The target is aspartate 1-decarboxylase.

Target sequence: MQKIILNSKIHRMLVTNKNINYEGSIEIDKEILDLSNIHEGEMVQVVNLNTGERFETYTIAGKPGSRVCALNGGAARKGEIGDLLLIMSYCIIDLDKIETHKPTILIMGEGNEVKAKK

Starting nanobody (VHH), numbered sequentially rather than by an antibody scheme: EVQLQASGGGFVQPGGSLRLSCAASGYLGSIAFIGWFRQAPGKEREFVSAILLRGTDFTYYADSVKGRFTISRDNSKNTVYLQMNSLRAEDTATYYCAPPNGGNLALGPSEYDYWGQGTQVTVSS

The two are predicted to dock like this:
């Protein structure tokens, strides 16, 4: 039996960019993707903490150190620059591995600096 | 579009401090980020700092100024400030504030189409 379980969560990532005419995605500073154990192209669920909007998209890597979080294409209609997001990835694991599974959790601080990694 | 005016430049000795102002006129509701740039003679404009004008605090600094410069805002006066401490000769430049295209966070000068007048900062012994 397999379960869909939280793989990674980025807490309170601030939207820095919107690009309605790009292909639909969420673009995240590559350093933050690497720290969060989220890979480019990975599907994520996004929750806009300011509006309550929820949507799914895939990630693309932004320039390392840029602090970027961009809502591209249709995702641009799901938030505004300055909104705070929850960004979650999920994985499929065997039931017998659940007890040892530990998701990666990043807590974002000002300027989209990583405040804590859990 | 909004007009941004940088001011507060001057002559200062190494180790000194100076505060620049970026005053906005016109419609502010479309501006999310404001960037500070500087340009020394014969050099390209380089990123200094950016600040988000709305929502939760967001500031970002170039590595060359981090820890010495502090960007801040006073929304009641439609003004952004750049507090420059521990000034060095290499900080000598014309300083500009500008809104990035589309309101996006942008670290490159090519992302900015509209530059106001700059203000000169000269750090000399």
């Amino acid at each position: 039996m397999q379960k869909i379980i939280l793989n990674s969560k980025i807490h309170r990532m601030l939207v820095t960019n919107k690009n309605i005419n790009y292909e639909g995605s969420i673009e995240i500073d590559k350093e933050i993707l690497d720290l969060s154990n989220i890979h480019e192209g990975e599907m994520v669920q996004v929750v806009n903490l300011n509006t309550g909007e929820r949507f799914e998209t895939y990630t693309i890597a932004g320039k390392p150190g840029s602090r970027v979080c961009a809502l591209n294409g249709g995702a641009a209609r799901k938030g505004e620059i300055g909104d705070l997001l929850l960004i979650m990835s999920y994985c499929i694991i065997d039931l017998d591995k659940i007890e040892t599974h530990k998701p990666t959790i990043l807590i974002m601080g000002e300027g989209n600096e990583v405040k804590a990694k859990k | 579009e909004v007009q941004l005016q940088a001011s507060g430049g001057g002559f200062v000795q190494p180790g000194g401090s100076l505060r620049l102002s970026c005053a906005a006129s016109g419609y502010l509701g479309s501006i999310a980020f404001i960037g500070w740039f500087r340009q020394a003679p014969g050099k390209e404009r380089e990123f200094v700092s950016a600040i988000l004008l709305r929502g939760t605090d967001f500031t970002y600094y170039a590595d060359s100024v981090k820890g010495r410069f502090t960007i801040s805002r006073d929304n009641s006066k439609n003004t952004v400030y750049l507090q420059m401490n521990s000034l060095r000769a290499e900080d000598t430049a014309t300083y500009y504030c500008a809104p990035p295209n589309g309101g996006n966070l942008a670290l490159g000068p090519s992302e900015y189409d509209y530059w106001g007048q700059g203000t000169q900062v000269t750090v000399s012994s």

All structures and binding effects described here are predicted by computation, and none has been measured at the bench.

The first variant combines R54T, N104Y and L105Y, and its predicted affinity is far lower than the starting design's. Originally, binder R54 hydrogen-bonds to the backbone of target I81, while N104 and L105 in CDR3 hydrogen-bond along the target's T16 to N19 stretch. The variant has no reliable modelled pose. Adjacent tyrosines may be too bulky here, but their effect can't be separated from the loss of the arginine.

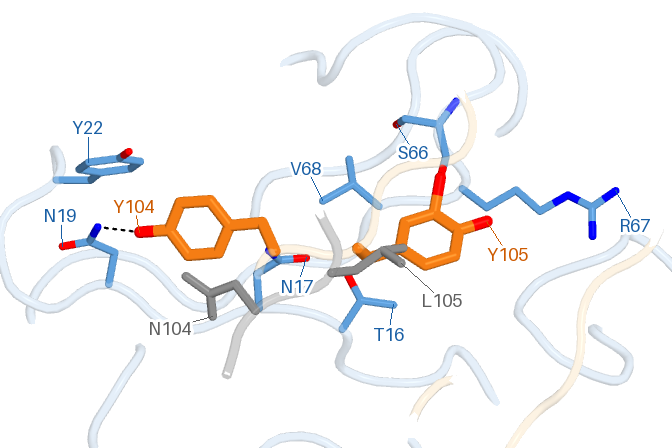
L105Y and N104Y beside target T16, N17 and N19, with old side chains in gray, new ones in orange and target residues in blue. The close-ups each come from a single predicted structure, whose polar contacts are dashed; a bond that most other predictions lack is treated as absent in the text.

F58Y, L107E and G108L together score below the starting design. In CDR2, Y58 keeps the phenylalanine's packing against target L14, T16 and G111 but loses N112. Binder E107 gives up the leucine's contact with target S66, and position 108 makes no lasting contact either way. Binder Y60 also loses its hydrogen bond to the backbone of target G65, so several small losses may be adding up.

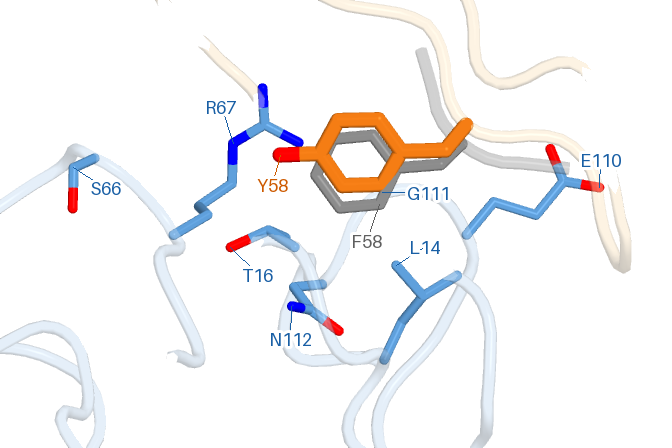
F58Y among target L14, T16, G111 and N112.

With F33Y, G55K and A57 in place of D57 (D57A), the predicted effect is positive, and this becomes the running best. In CDR1, Y33 still rests against target I81 and now hydrogen-bonds to the backbone of T16, a bond that phenylalanine's side chain cannot make. Binder A57 stays against target E110 without putting a negative charge beside it. Either change could explain the gain, whereas K55 has no stable contact. Nearby, binder T56 gains a hydrogen bond to the backbone of target G82, and binder T59 trades its bond to target E110 for a backbone hydrogen bond with R67.

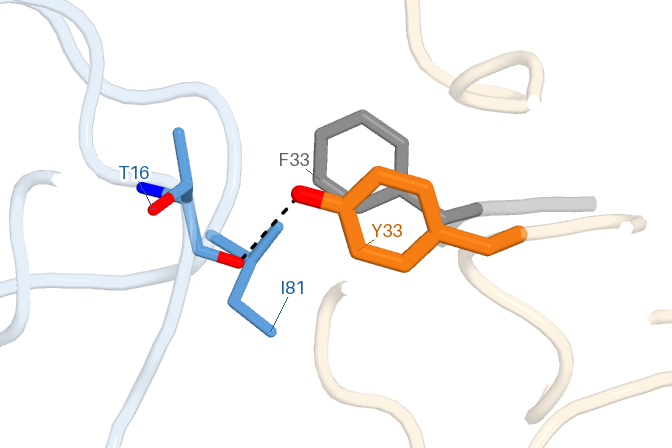
F33Y next to target T16 and I81.

Adding T56F alone gives higher predicted affinity, and the replacement is carried forward. The threonine touched target L14 and L84 and bonded to the G82 backbone. The phenylalanine keeps only L84, while binder R54 picks up packing against target G82. A plausible reading is that an aromatic ring against a leucine is worth more here than the polar contact it displaces.

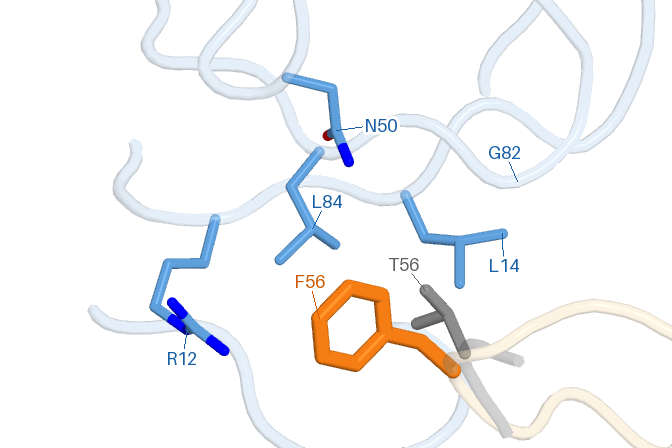
T56F with target L14, G82 and L84.

A32V, F56W and N104D score far below the new running best, and the complex can't be placed with confidence. Binder N104 had packed against target N17 and hydrogen-bonded to N19 and the K18 backbone. Aspartate has a similar shape but is charged and lacks the amide donor, which could matter. So could the extra bulk at binder positions 32 and 56, beside target I81 and L84.

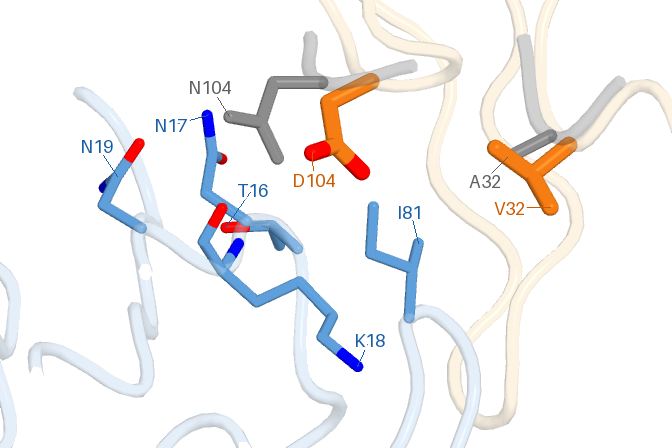
N104D and A32V overlaid on the earlier pose, near target N17, K18, N19 and I81.

The predicted effect of Y33F, F56M, G103Y and L105G is strongly negative, with no dependable binding geometry. Y33F removes the hydroxyl that presumably bonds to target T16, and F56M takes the ring off target L84. Removing one glycine and introducing another may also reshape CDR3, where the L105 backbone bonds to target N17.

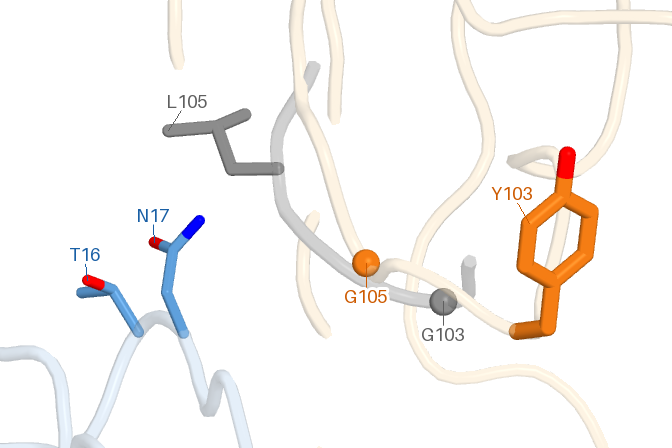
G103Y and L105G on the earlier pose, beside target T16 and N17.

Predicted affinity is lower than the running best's with S30N, A32N, F56S and A57L. Binder N32 packs against target I81, which the alanine only grazed, and N30 stays out of contact. S56 exchanges packing on target L84 for a hydrogen bond to the G82 backbone, roughly undoing T56F, and binder R54 loses its G82 contact. L57 still touches target E110 but lacks the backbone-to-backbone bond with G111. The CDR2 losses seem the likelier cause.

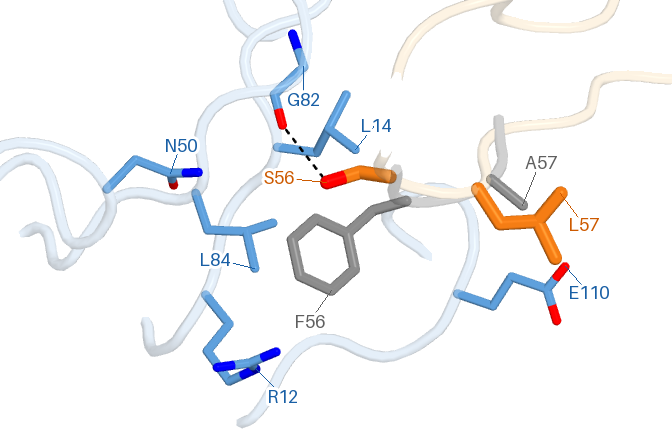
F56S and A57L with target G82, L84 and E110.

Y33L on its own scores far below the running best and leaves no convincing pose. As a single replacement, it shows directly that position 33 matters to the prediction. Leucine is hydrophobic, but it offers neither a flat ring for target I81 nor a hydroxyl for the T16 backbone, and the site probably needs one or both.

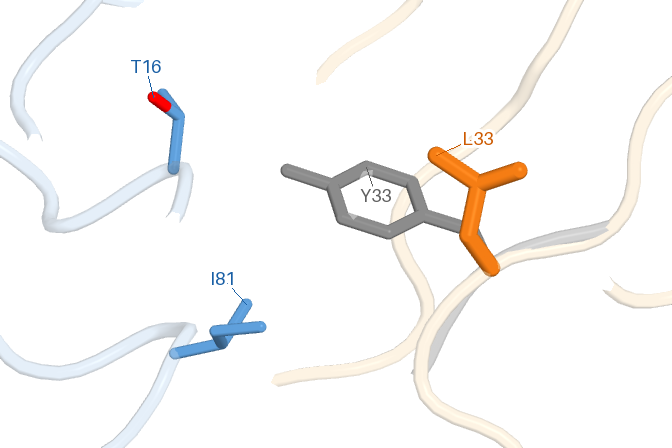
Y33L superimposed on the earlier pose, with target T16 and I81.

L28I leaves predicted affinity essentially unchanged and is not kept. Neither isomer makes steady contact with the target from this CDR1 position.

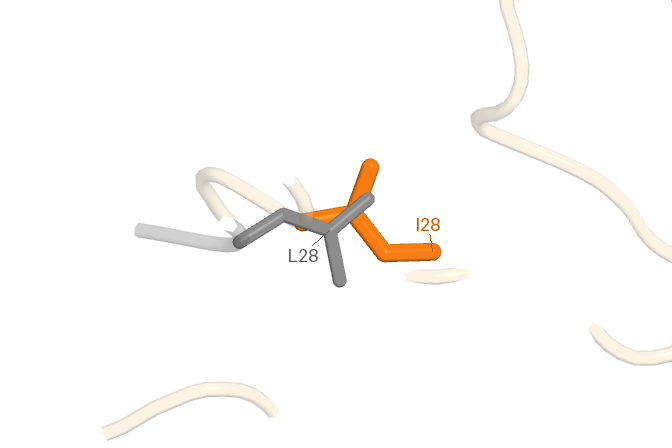
L28I, with no target residue near enough to draw.

For A32P, F58W, T59V and L105M, predicted affinity is far lower and the pose is uncertain. Binder F58 had been sitting among target L14, T16, R67 and G111, where a tryptophan may not fit. Proline could also distort the backbone next to binder Y33. Positions 59 and 105 use backbone hydrogen bonds, so their old contacts say little about the new side chains.

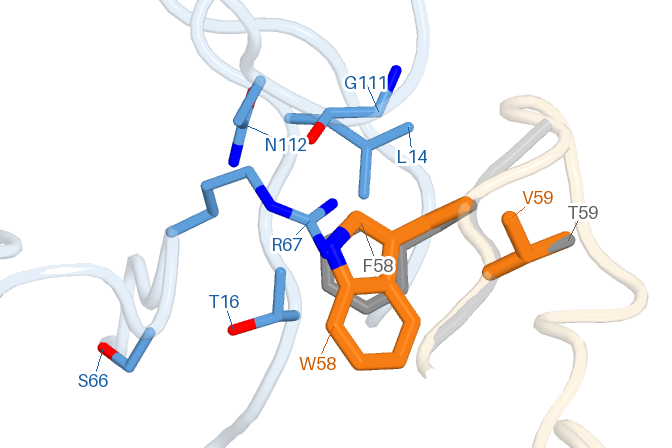
F58W and T59V laid over the earlier pose, near target L14, T16, R67 and G111.

Combining L52N, A57R, F58N and N104S has a large negative predicted effect. Arginine near target E110 looks attractive on paper, but there is no trustworthy structure to show a salt bridge. Binder L52 and F58 both packed against target L14, so making them polar probably strips away hydrophobic contact. Serine at 104 may also be too short to reach the asparagine's partners.

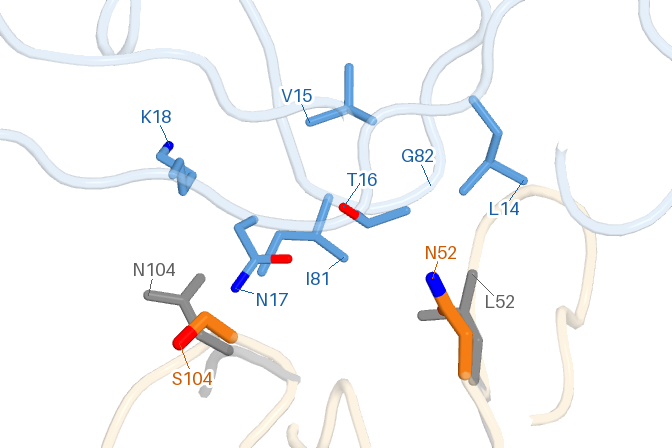
N104S and L52N on the earlier pose, with target L14, N17 and K18.

A variant carrying L52K, F58Y and N104L lands far below the running best, without a well-defined complex. It puts a charge where binder L52 met target L14, and a nonpolar side chain where binder N104 bonded to target K18 and N19. Both look like chemical mismatches, and F58Y may contribute too.

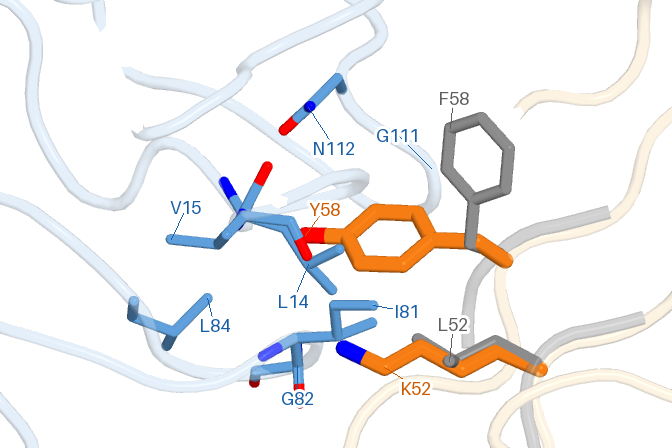
F58Y and L52K overlaid on the earlier pose, near target L14, G111 and N112.

With L52N, F56Y and L105N, predicted affinity is much lower, and the new contacts can't be assigned. Each replacement adds polarity, including at the positions facing target L14 and L84. That fits a preference for nonpolar partners at those leucines, although no single replacement is isolated.

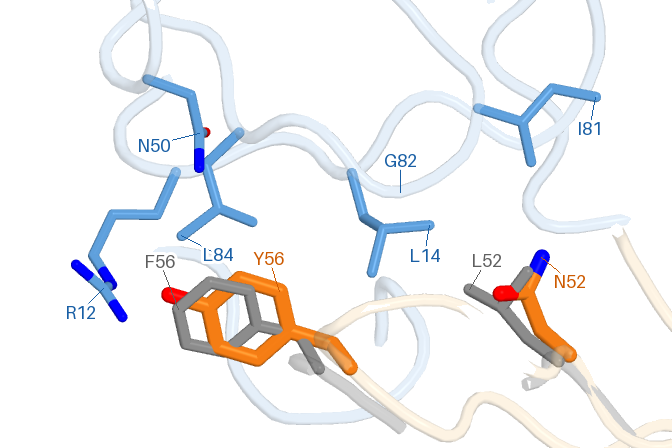
F56Y and L52N placed on the earlier pose, beside target L14, G82 and L84.

L28I, S30N, T59W and D113S score above the running best, and all four are carried forward. Binder W59 keeps the backbone hydrogen bond to target R67 and adds packing against E110 and G111, although binder F58 loses contact with target L14. The other replaced positions have no persistent target contact, and L28I alone was neutral. The broad indole ring is therefore the likeliest source of the gain, but it is not tested separately.

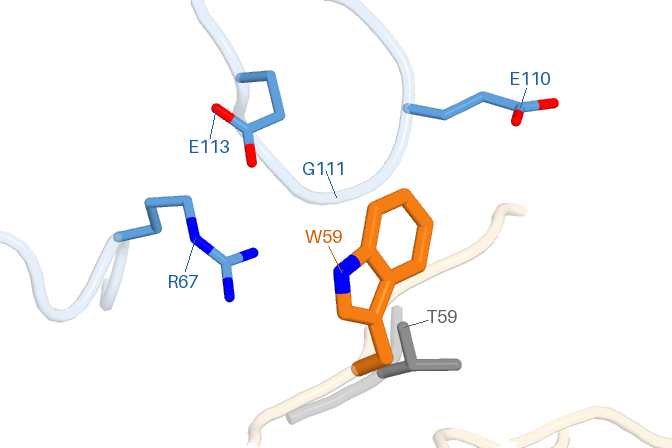
T59W alongside target R67, E110 and G111.

Against this running best, A32F, Y33R, F56T and F58H have a sharply negative predicted effect, and no credible pose emerges. The variant replaces the aromatic side chains facing target I81, L84 and T16 all at once, and adds bulk at binder position 32. The earlier single replacements at 33 and 56 make those changes reasonable suspects.

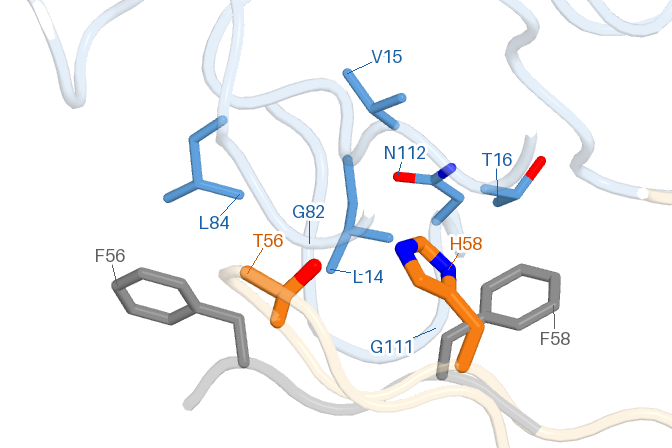
F58H and F56T on the earlier pose, among target L14, T16, L84 and G111.

F58Y, W59T and N104T give far lower predicted affinity. Binder T59 loses the packing on target E110 and G111, and binder T104 keeps the bond to the target's K18 backbone but loses N17 and N19. Binder Y58 swaps contact with target N112 for a hydrogen bond to the S66 backbone. Other contacts appear, including a salt bridge from binder D63 to target K63, but they apparently don't make up for the losses.

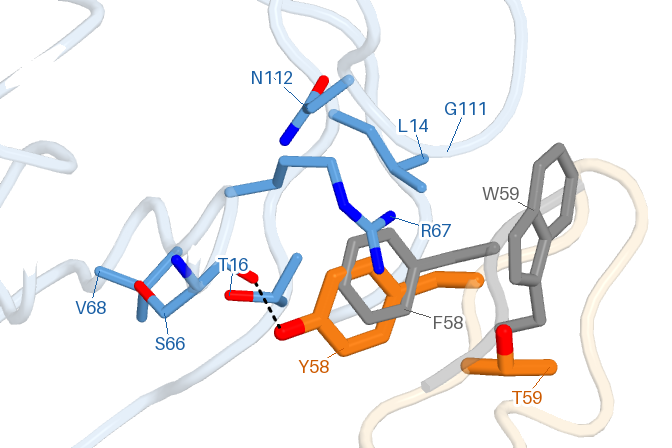
F58Y and W59T with target T16, S66, R67 and G111.

The best design overall carries L28I, S30N, F33Y, G55K, T56F, D57A, T59W and D113S. Its modelled interface is confident, and its predicted affinity is far higher than the starting design's.

Final sequence: EVQLQASGGGFVQPGGSLRLSCAASGYIGNIAYIGWFRQAPGKEREFVSAILLRKFAFWYYADSVKGRFTISRDNSKNTVYLQMNSLRAEDTATYYCAPPNGGNLALGPSEYSYWGQGTQVTVSS

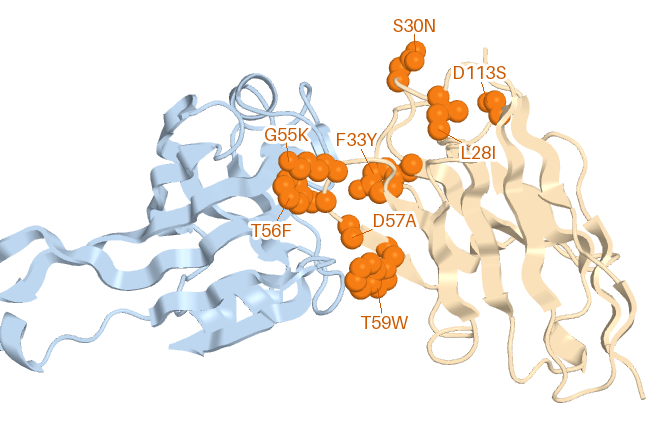
The final complex, with the target in pale blue, the binder in pale orange and side chains that differ from the start as orange spheres.

For this target, the predictions favor a largely nonpolar, aromatic CDR2. Binder L52 sits on target L14, F56 on target L84, F58 among target T16, R67, G111 and N112, and W59 on target E110 and G111. A small, uncharged residue seems to suit binder position 57, next to target E110. The favored polar contacts come from binder Y33, which bonds to the target's T16 backbone while packing on I81, and from binder N104 and the L105 backbone along target N17 to N19.

The support is most direct for Y33 and F56, since the other preferences come from combined replacements. On that evidence, the predictions argue against losing the ring at binder position 33 or 56, making 52 polar, placing an acid at 57, or replacing F58, N104 or L105, even with similar side chains.